# Designing a nanobody against an ArsR-type helix-turn-helix protein

The target is an HTH arsR-type domain-containing protein from the DPANN group, possibly a single domain of it.

Target sequence: MVKKEVKIFKALADETRIKVVEFLKDSEKCVCEIIPMTGKSQPAVSQHLRILSEADILGSRKDGTSIYYRVKDKRVLDAIRMLKQD

Starting nanobody (the binder), numbered sequentially along its chain: QVQLQESGGGLVQAGGSLRLSCAASGNVTLKDWMGWYRQAPGKERELVAGIHGRTSTNYADSVKGRFTISRDNAKNTVYLQMNSLKPEDTAVYYCAVNKQVGGSPDDYELYWGQGTQVTVSS

Every structure and outcome here comes from a computer prediction of the complex, and none was measured in a laboratory.

## Design 1

What happens when the starting binder receives W33F in CDR1, S56R in CDR2 and P105T in CDR3?

Result: The design ranks worse, so the starting sequence stays as the parent, the best design so far. In the parent, W33 rests against target C32, E33 and P36, S56 hydrogen-bonds to target K29 and E33, and P105 lies against target T65 and I67. The variant cannot be placed reliably on the target, which leaves its contacts unknown and the responsible edit unidentified.

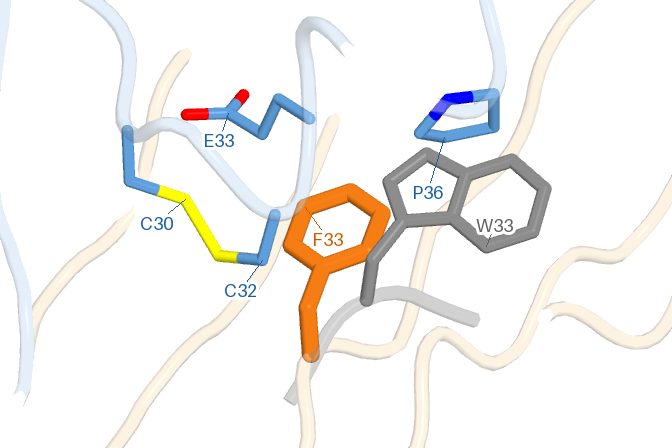
W33F beside target C30, C32, E33 and P36, with the old side chain in gray, the new one in orange and target residues in blue. Dashes in these pictures mark polar contacts in a single prediction; the text follows the consensus of the predictions, so the two can differ.

## Design 2

How does the binder respond to W33V, plus D106Y and Y108V in CDR3?

Result: It is expected to be a much weaker binder, and the edits are dropped. The parent's Y108 covers target V31 and C32, and the backbones of D106 and Y108 hydrogen-bond to target Q42. No dependable structure emerges for the variant. Shrinking W33 and Y108 to valine plausibly uncovers the area around target C32, although D106Y may also contribute.

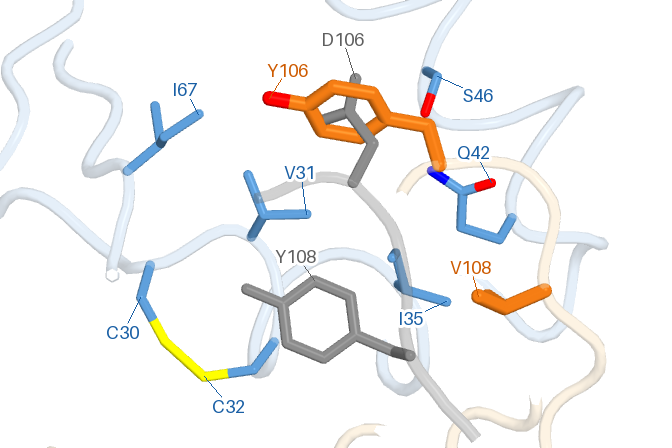
D106Y and Y108V near target V31, C32, I35, Q42 and I67.

## Design 3

What comes of W33E together with G103Q in CDR3?

Result: The pair is predicted to impair binding severely and is not kept. The parent's G103 only grazes target T65, while W33 makes substantial contact. Glutamate would replace that broad ring with a negative charge near target E33. This is a likely cause, but the binding geometry is uncertain and G103Q cannot be excluded.

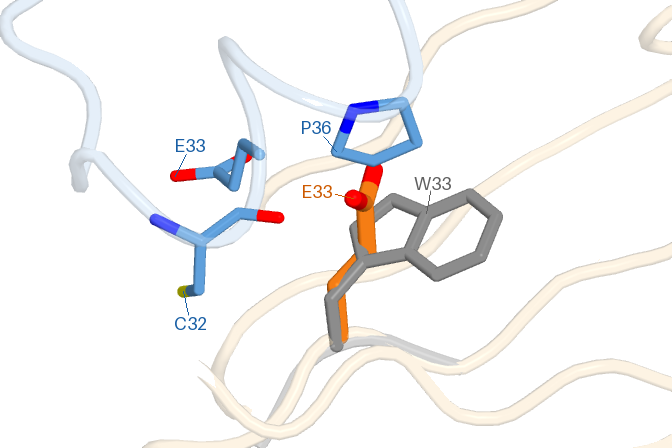
W33E laid onto the parent's pose, beside target C32, E33 and P36.

## Design 4

What is the effect of S56R and T57Y in CDR2, combined with D106S?

Result: This design is inferior by the score, and the parent stands. R56 trades serine's hydrogen bonds for a salt bridge with target E33 and contact with target Y68, but it also approaches the positive charge of target R61. Y57 loses threonine's faint contact with target K29, while S106 keeps the backbone bond to target Q42.

Elsewhere, binder Y37 and N98 reach target P36, P105 reaches target S66, and Q100 no longer leans on target T65. Repulsion may offset the new salt bridge, though no edit is isolated.

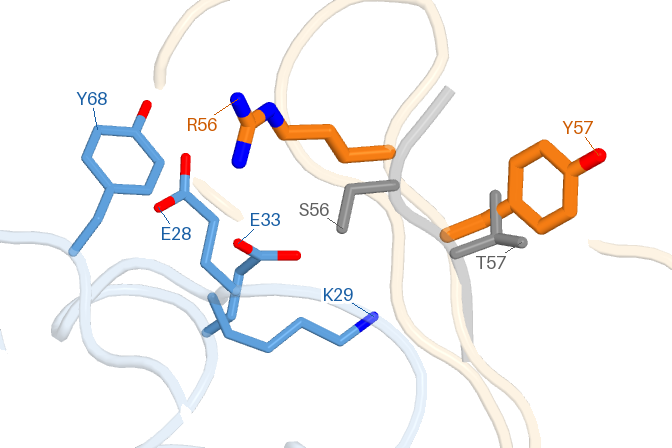
S56R and T57Y near target E28, K29, E33 and Y68.

## Design 5

What does W33D do on its own?

Result: It is predicted to destabilize the complex greatly, so W33 stays. The variant has no trustworthy placement, and this time a single edit is responsible. Aspartate probably cannot cover target C32 and P36 as tryptophan does, and its charge would repel target E33.

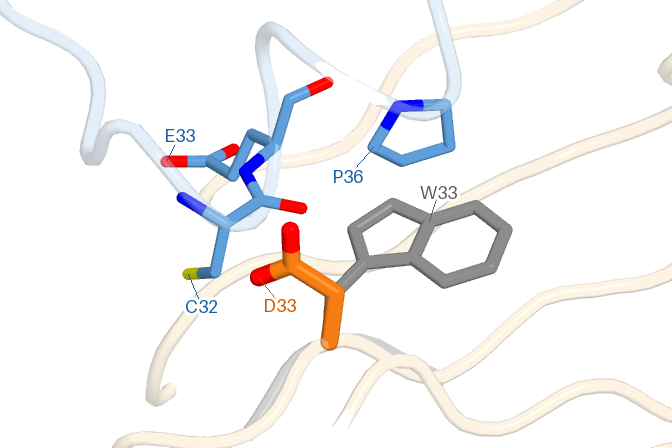
W33D overlaid on the parent's pose, with target C32, E33 and P36.

## Design 6

How do S56H and N58S in CDR2 fare alongside Q100N in CDR3?

Result: Together they rank worse and are set aside. In the parent, S56 bonds to target K29 and E33, N58 lies against target F23, and Q100 hydrogen-bonds to both the side chain and backbone of target T65. Histidine adds bulk and the other edits shorten their side chains, but the predicted arrangement is too uncertain to show which matters.

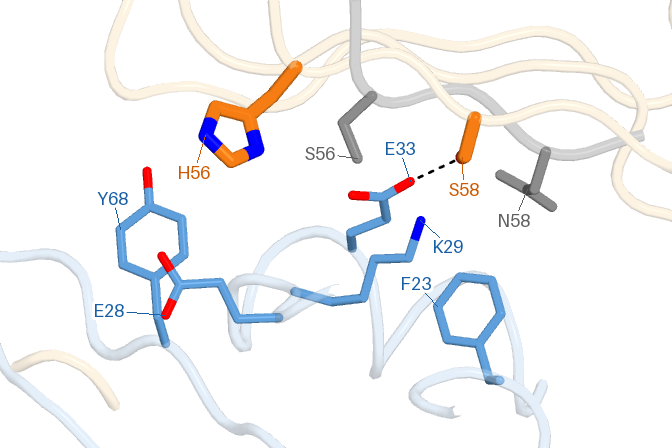
S56H and N58S near target F23, E28, K29, E33 and Y68.

## Design 7

What follows from Y108R alone?

Result: A far weaker binder is expected, and the parent keeps Y108. Its ring lies over target V31 and C32, whereas the arginine variant settles into no reliable position. A flexible, charged side chain seems a poor substitute for a flat ring on this nonpolar patch.

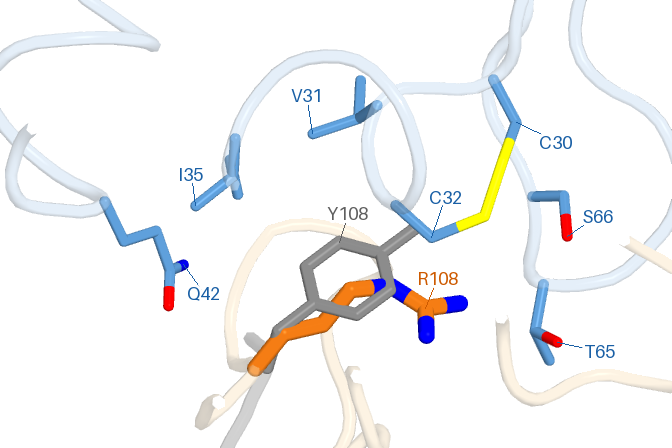
Y108R among target C30, V31, C32, I35 and Q42.

## Design 8

What happens with K31M and W33Y in CDR1, plus S56L?

Result: The design is far inferior by the score and is discarded. The parent's K31 only brushes target C32. Tyrosine offers a smaller ring than W33, and leucine cannot form the side-chain hydrogen bonds of S56. Either loss could matter, but without a dependable structure the edits cannot be separated.

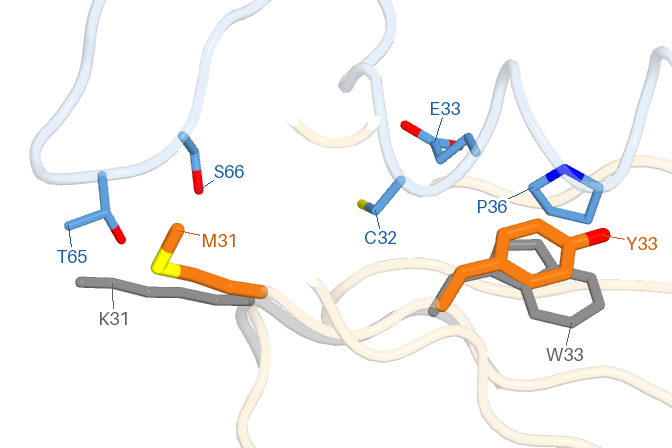
W33Y and K31M superimposed on the parent's pose, near target C32, E33, P36, T65 and S66.

## Design 9

How does the single CDR2 edit N58D affect the design?

Result: It ranks about level with the parent and is not adopted. D58 keeps asparagine's contact with target F23 and adds a salt bridge to target K29, while binder N98 gains contact with target P36. However, the new negative charge also sits close to target E33, so attraction and repulsion may roughly cancel.

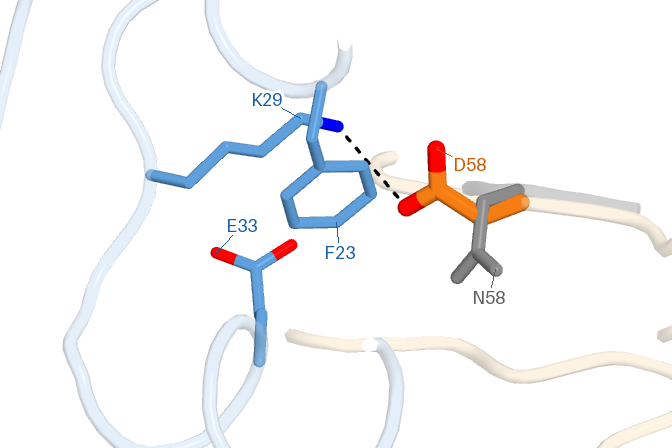
N58D beside target F23, K29 and E33.

## Design 10

What do T57I and P105G do together?

Result: Predicted binding is essentially unchanged, and the parent is retained. I57 skims target K29 just as threonine does. G105 gives up proline's contact with target T65 and I67 but forms a backbone-to-backbone hydrogen bond with T65. The more flexible loop may simply exchange one modest interaction for another.

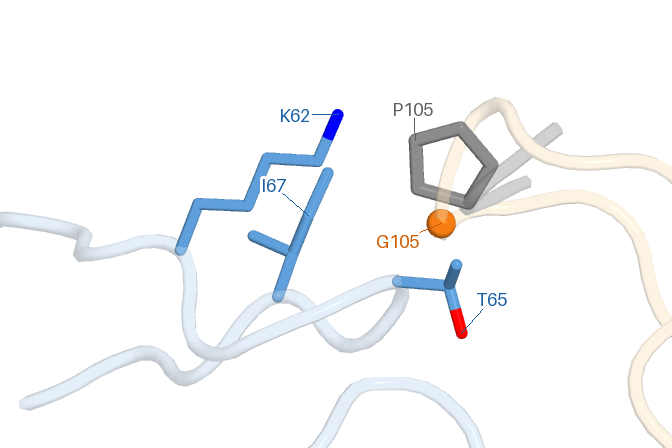
P105G near target K62, T65 and I67.

## Design 11

What is the effect of S56G by itself?

Result: The edit is predicted to impair binding and is rejected. Glycine removes the hydroxyl that hydrogen-bonds to target K29 and E33, and it may loosen CDR2. The variant's placement is uncertain, but the outcome suggests that the serine side chain does useful work.

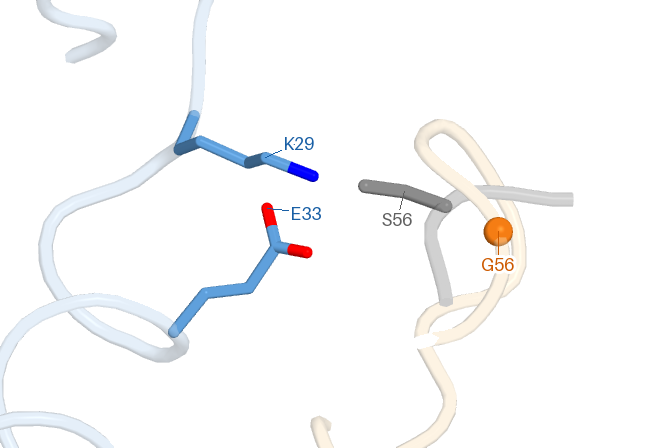
S56G next to target K29 and E33.

## Design 12

And what about S56T by itself?

Result: It ranks worse, so S56 remains. Threonine keeps a hydroxyl, yet the complex is not predicted with confidence. Its extra methyl group may crowd the site or turn the hydroxyl away from target K29 and E33. Taken with the glycine result, this suggests that both polarity and fit matter here.

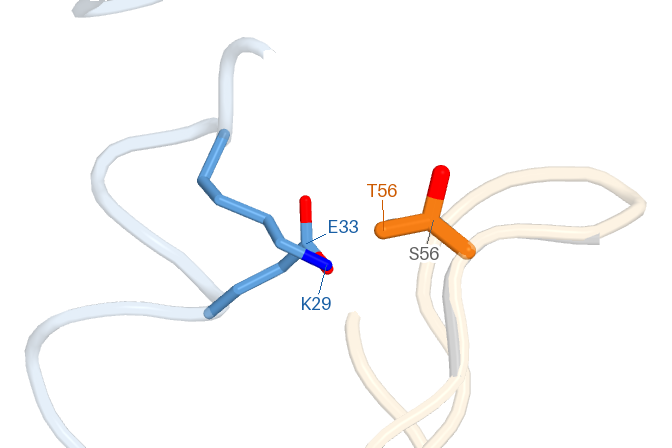
S56T placed onto the parent's pose, next to target K29 and E33.

## Design 13

What does N98L in CDR3 bring?

Result: It is predicted to improve binding, and this design becomes the parent. N98 hydrogen-bonds to the backbone of target C32, whereas L98 nestles against target C32, I35 and P36. Binder framework residue L47 also gains contact with P36. Covering this nonpolar stretch of helix is apparently worth more than the lost hydrogen bond.

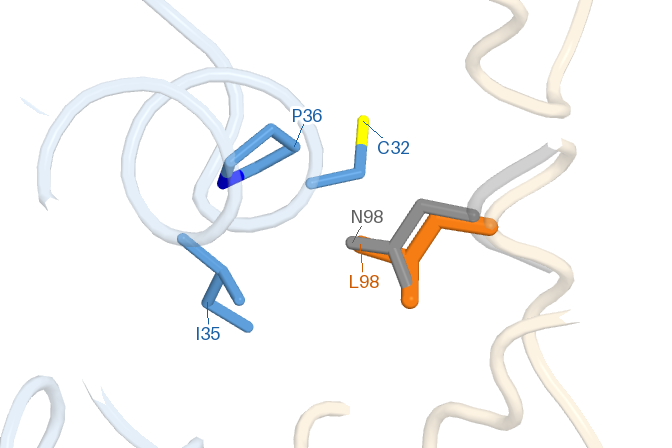
N98L beside target C32, I35 and P36.

## Design 14

How does this parent respond to H52Y in CDR2, with Q100N and L110W in CDR3?

Result: The design is superior by the score, and all three edits are carried forward. Y52 keeps histidine's contacts with target C30, C32, E33 and Y68, and adds a hydrogen bond to Y68. W110 reaches target P36, where leucine made no lasting contact. The shorter N100 loses glutamine's hydrogen bonds to target T65 and only grazes it.

Binder K31 also gains a salt bridge with target D63, while S56 loses its bond to target K29. The new aromatic contacts plausibly outweigh the losses, but no edit can take the credit alone.

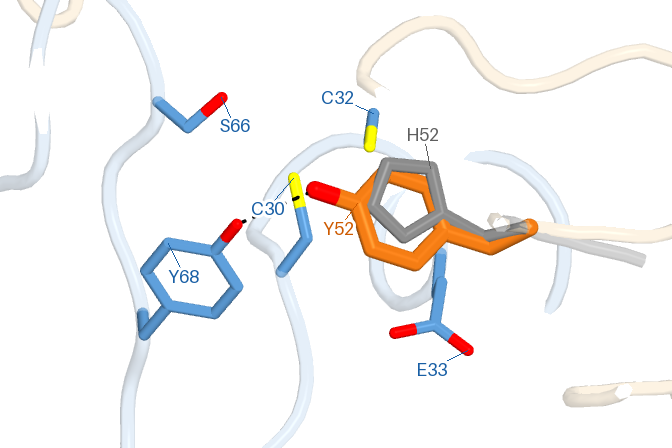
H52Y among target C30, C32, E33, S66 and Y68.

## Design 15

What changes with Y108F?

Result: The ranking hardly moves, and the parent keeps tyrosine. Like Y108 in this parent, F108 sits against target V31, C32 and I35, and it also touches target Q42. Together with the arginine result in design 7, this suggests that the ring matters and its hydroxyl is dispensable.

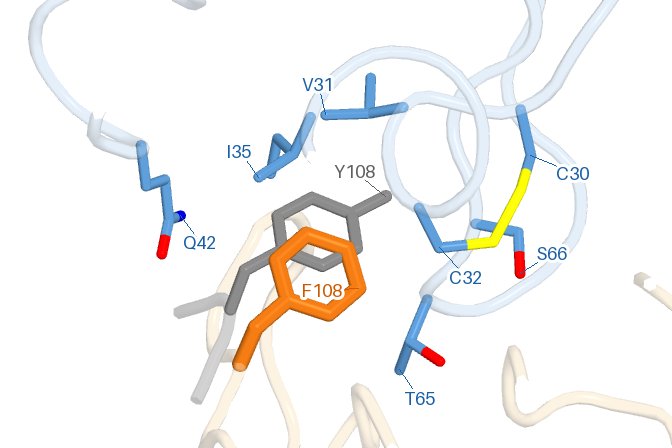
Y108F among target C30, V31, C32, I35 and Q42.

## Design 16

What comes of Y52G, with G102V and D106N in CDR3?

Result: These edits are predicted to destabilize the complex sharply, and none is kept. The variant has no credible placement. In the parent, G102 makes no consistent contact and D106 only brushes target Q42, while Y52 spans target C30, C32, E33 and Y68. Removing that ring is the likeliest cause, though the other edits could also distort CDR3.

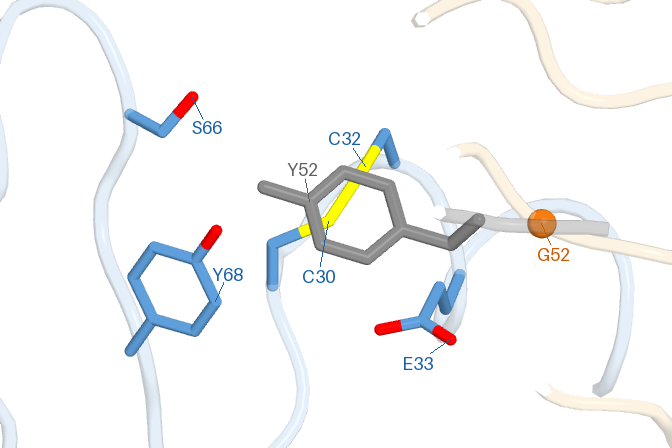
Y52G among target C30, C32, E33, S66 and Y68.

## Design 17

What happens when L98N restores the starting residue in the current parent?

Result: The design ranks far worse, so L98 stays. N98 touches target P36 but loses leucine's contacts with target C32 and I35. Binder W33 also loses contact with target C32 and E33, and the salt bridge from binder K31 to target D63 disappears. A new hydrogen bond from binder Y37 to the backbone of target P36 does not compensate. Leucine appears to help seat its neighbors as well as making its own contacts.

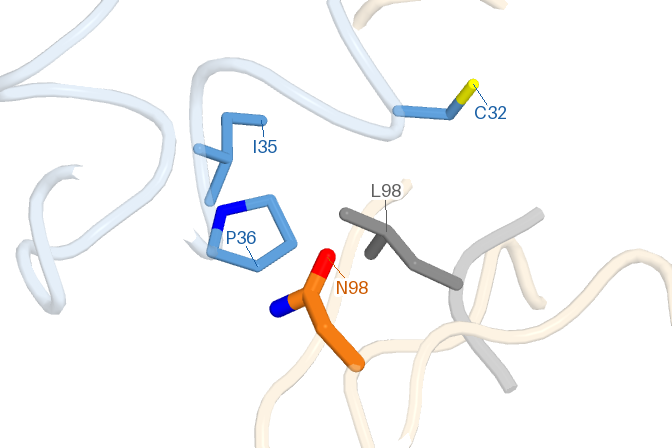
L98N beside target C32, I35 and P36.

## Design 18

What do D107N and E109R in CDR3 do together?

Result: A stronger binder is expected, and this design becomes the parent. Neither position holds a contact with the target before or after the edits. Nearby, however, binder N100 gains a hydrogen bond to target T65, and D106 gains contact with target V31 and a backbone-to-backbone bond with T65. Making the loop less negative may alter its shape or its electrostatics, but the contacts do not establish a cause.

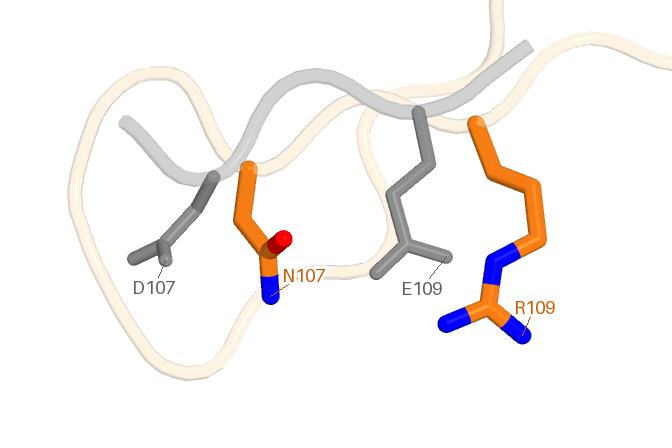
D107N and E109R, with no target residue close enough to be drawn.

## Design 19

How does the parent fare with S56L and D106S?

Result: The pair is predicted to impair binding greatly and is dropped. In this parent, S56 again hydrogen-bonds to target K29 and E33, whereas L56 merely grazes E33. S106 preserves the backbone bonds to target Q42 and T65. It loses aspartate's contacts with target V31 and I67, including a hydrogen bond to the I67 backbone.

Binder L47 also loses contact with target P36, while Y37 gains a bond to that residue's backbone. Both edits remove interactions, so either or both may be responsible.

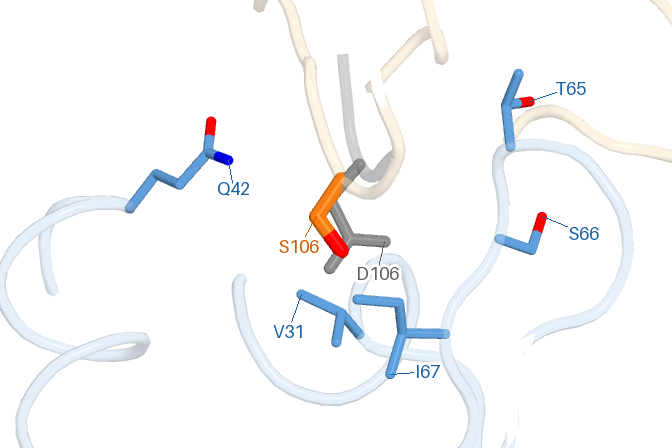
D106S near target V31, Q42, T65, S66 and I67.

## The best design

Design 18 is the best overall, carrying H52Y, N98L, Q100N, D107N, E109R and L110W. It ranks far better than the starting nanobody, and its interface is predicted with confidence.

Final sequence: QVQLQESGGGLVQAGGSLRLSCAASGNVTLKDWMGWYRQAPGKERELVAGIYGRTSTNYADSVKGRFTISRDNAKNTVYLQMNSLKPEDTAVYYCAVLKNVGGSPDNYRWYWGQGTQVTVSS

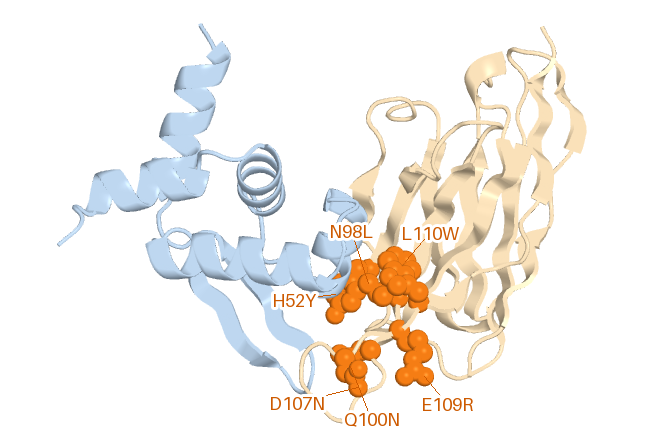
The whole final complex, with the target in pale blue, the binder in pale orange and side chains that differ from the start as orange spheres.

## What this target wants from a binder

The predictions favor large nonpolar and aromatic side chains over the target's helical stretch from V31 to P36. Binder W33, L47, L98, Y108 and W110 cover it, while Y52 reaches across target C30, C32, E33 and Y68. The clearest evidence from single edits supports leucine at binder position 98, tryptophan over aspartate at 33, and an aromatic ring, either tyrosine or phenylalanine, at 108.

Around that patch, they favor small polar residues that fit closely. Binder S56 hydrogen-bonds to target K29 and E33, and neither glycine nor threonine matches it. N58 rests against target F23. In CDR3, N100 and D106 engage the target's T65 to I67 segment, with D106 also reaching target V31 and Q42, although neither position is tested alone. Less negative charge across binder positions 107 and 109 is favored too, without direct contact.

The predictions argue against charged replacements at binder positions 33 and 108, against a small polar residue at 98, and probably against removing the ring at 52. They also give no reason to add a salt bridge where the new charge lands beside a like one, as can happen among target K29, E33 and R61.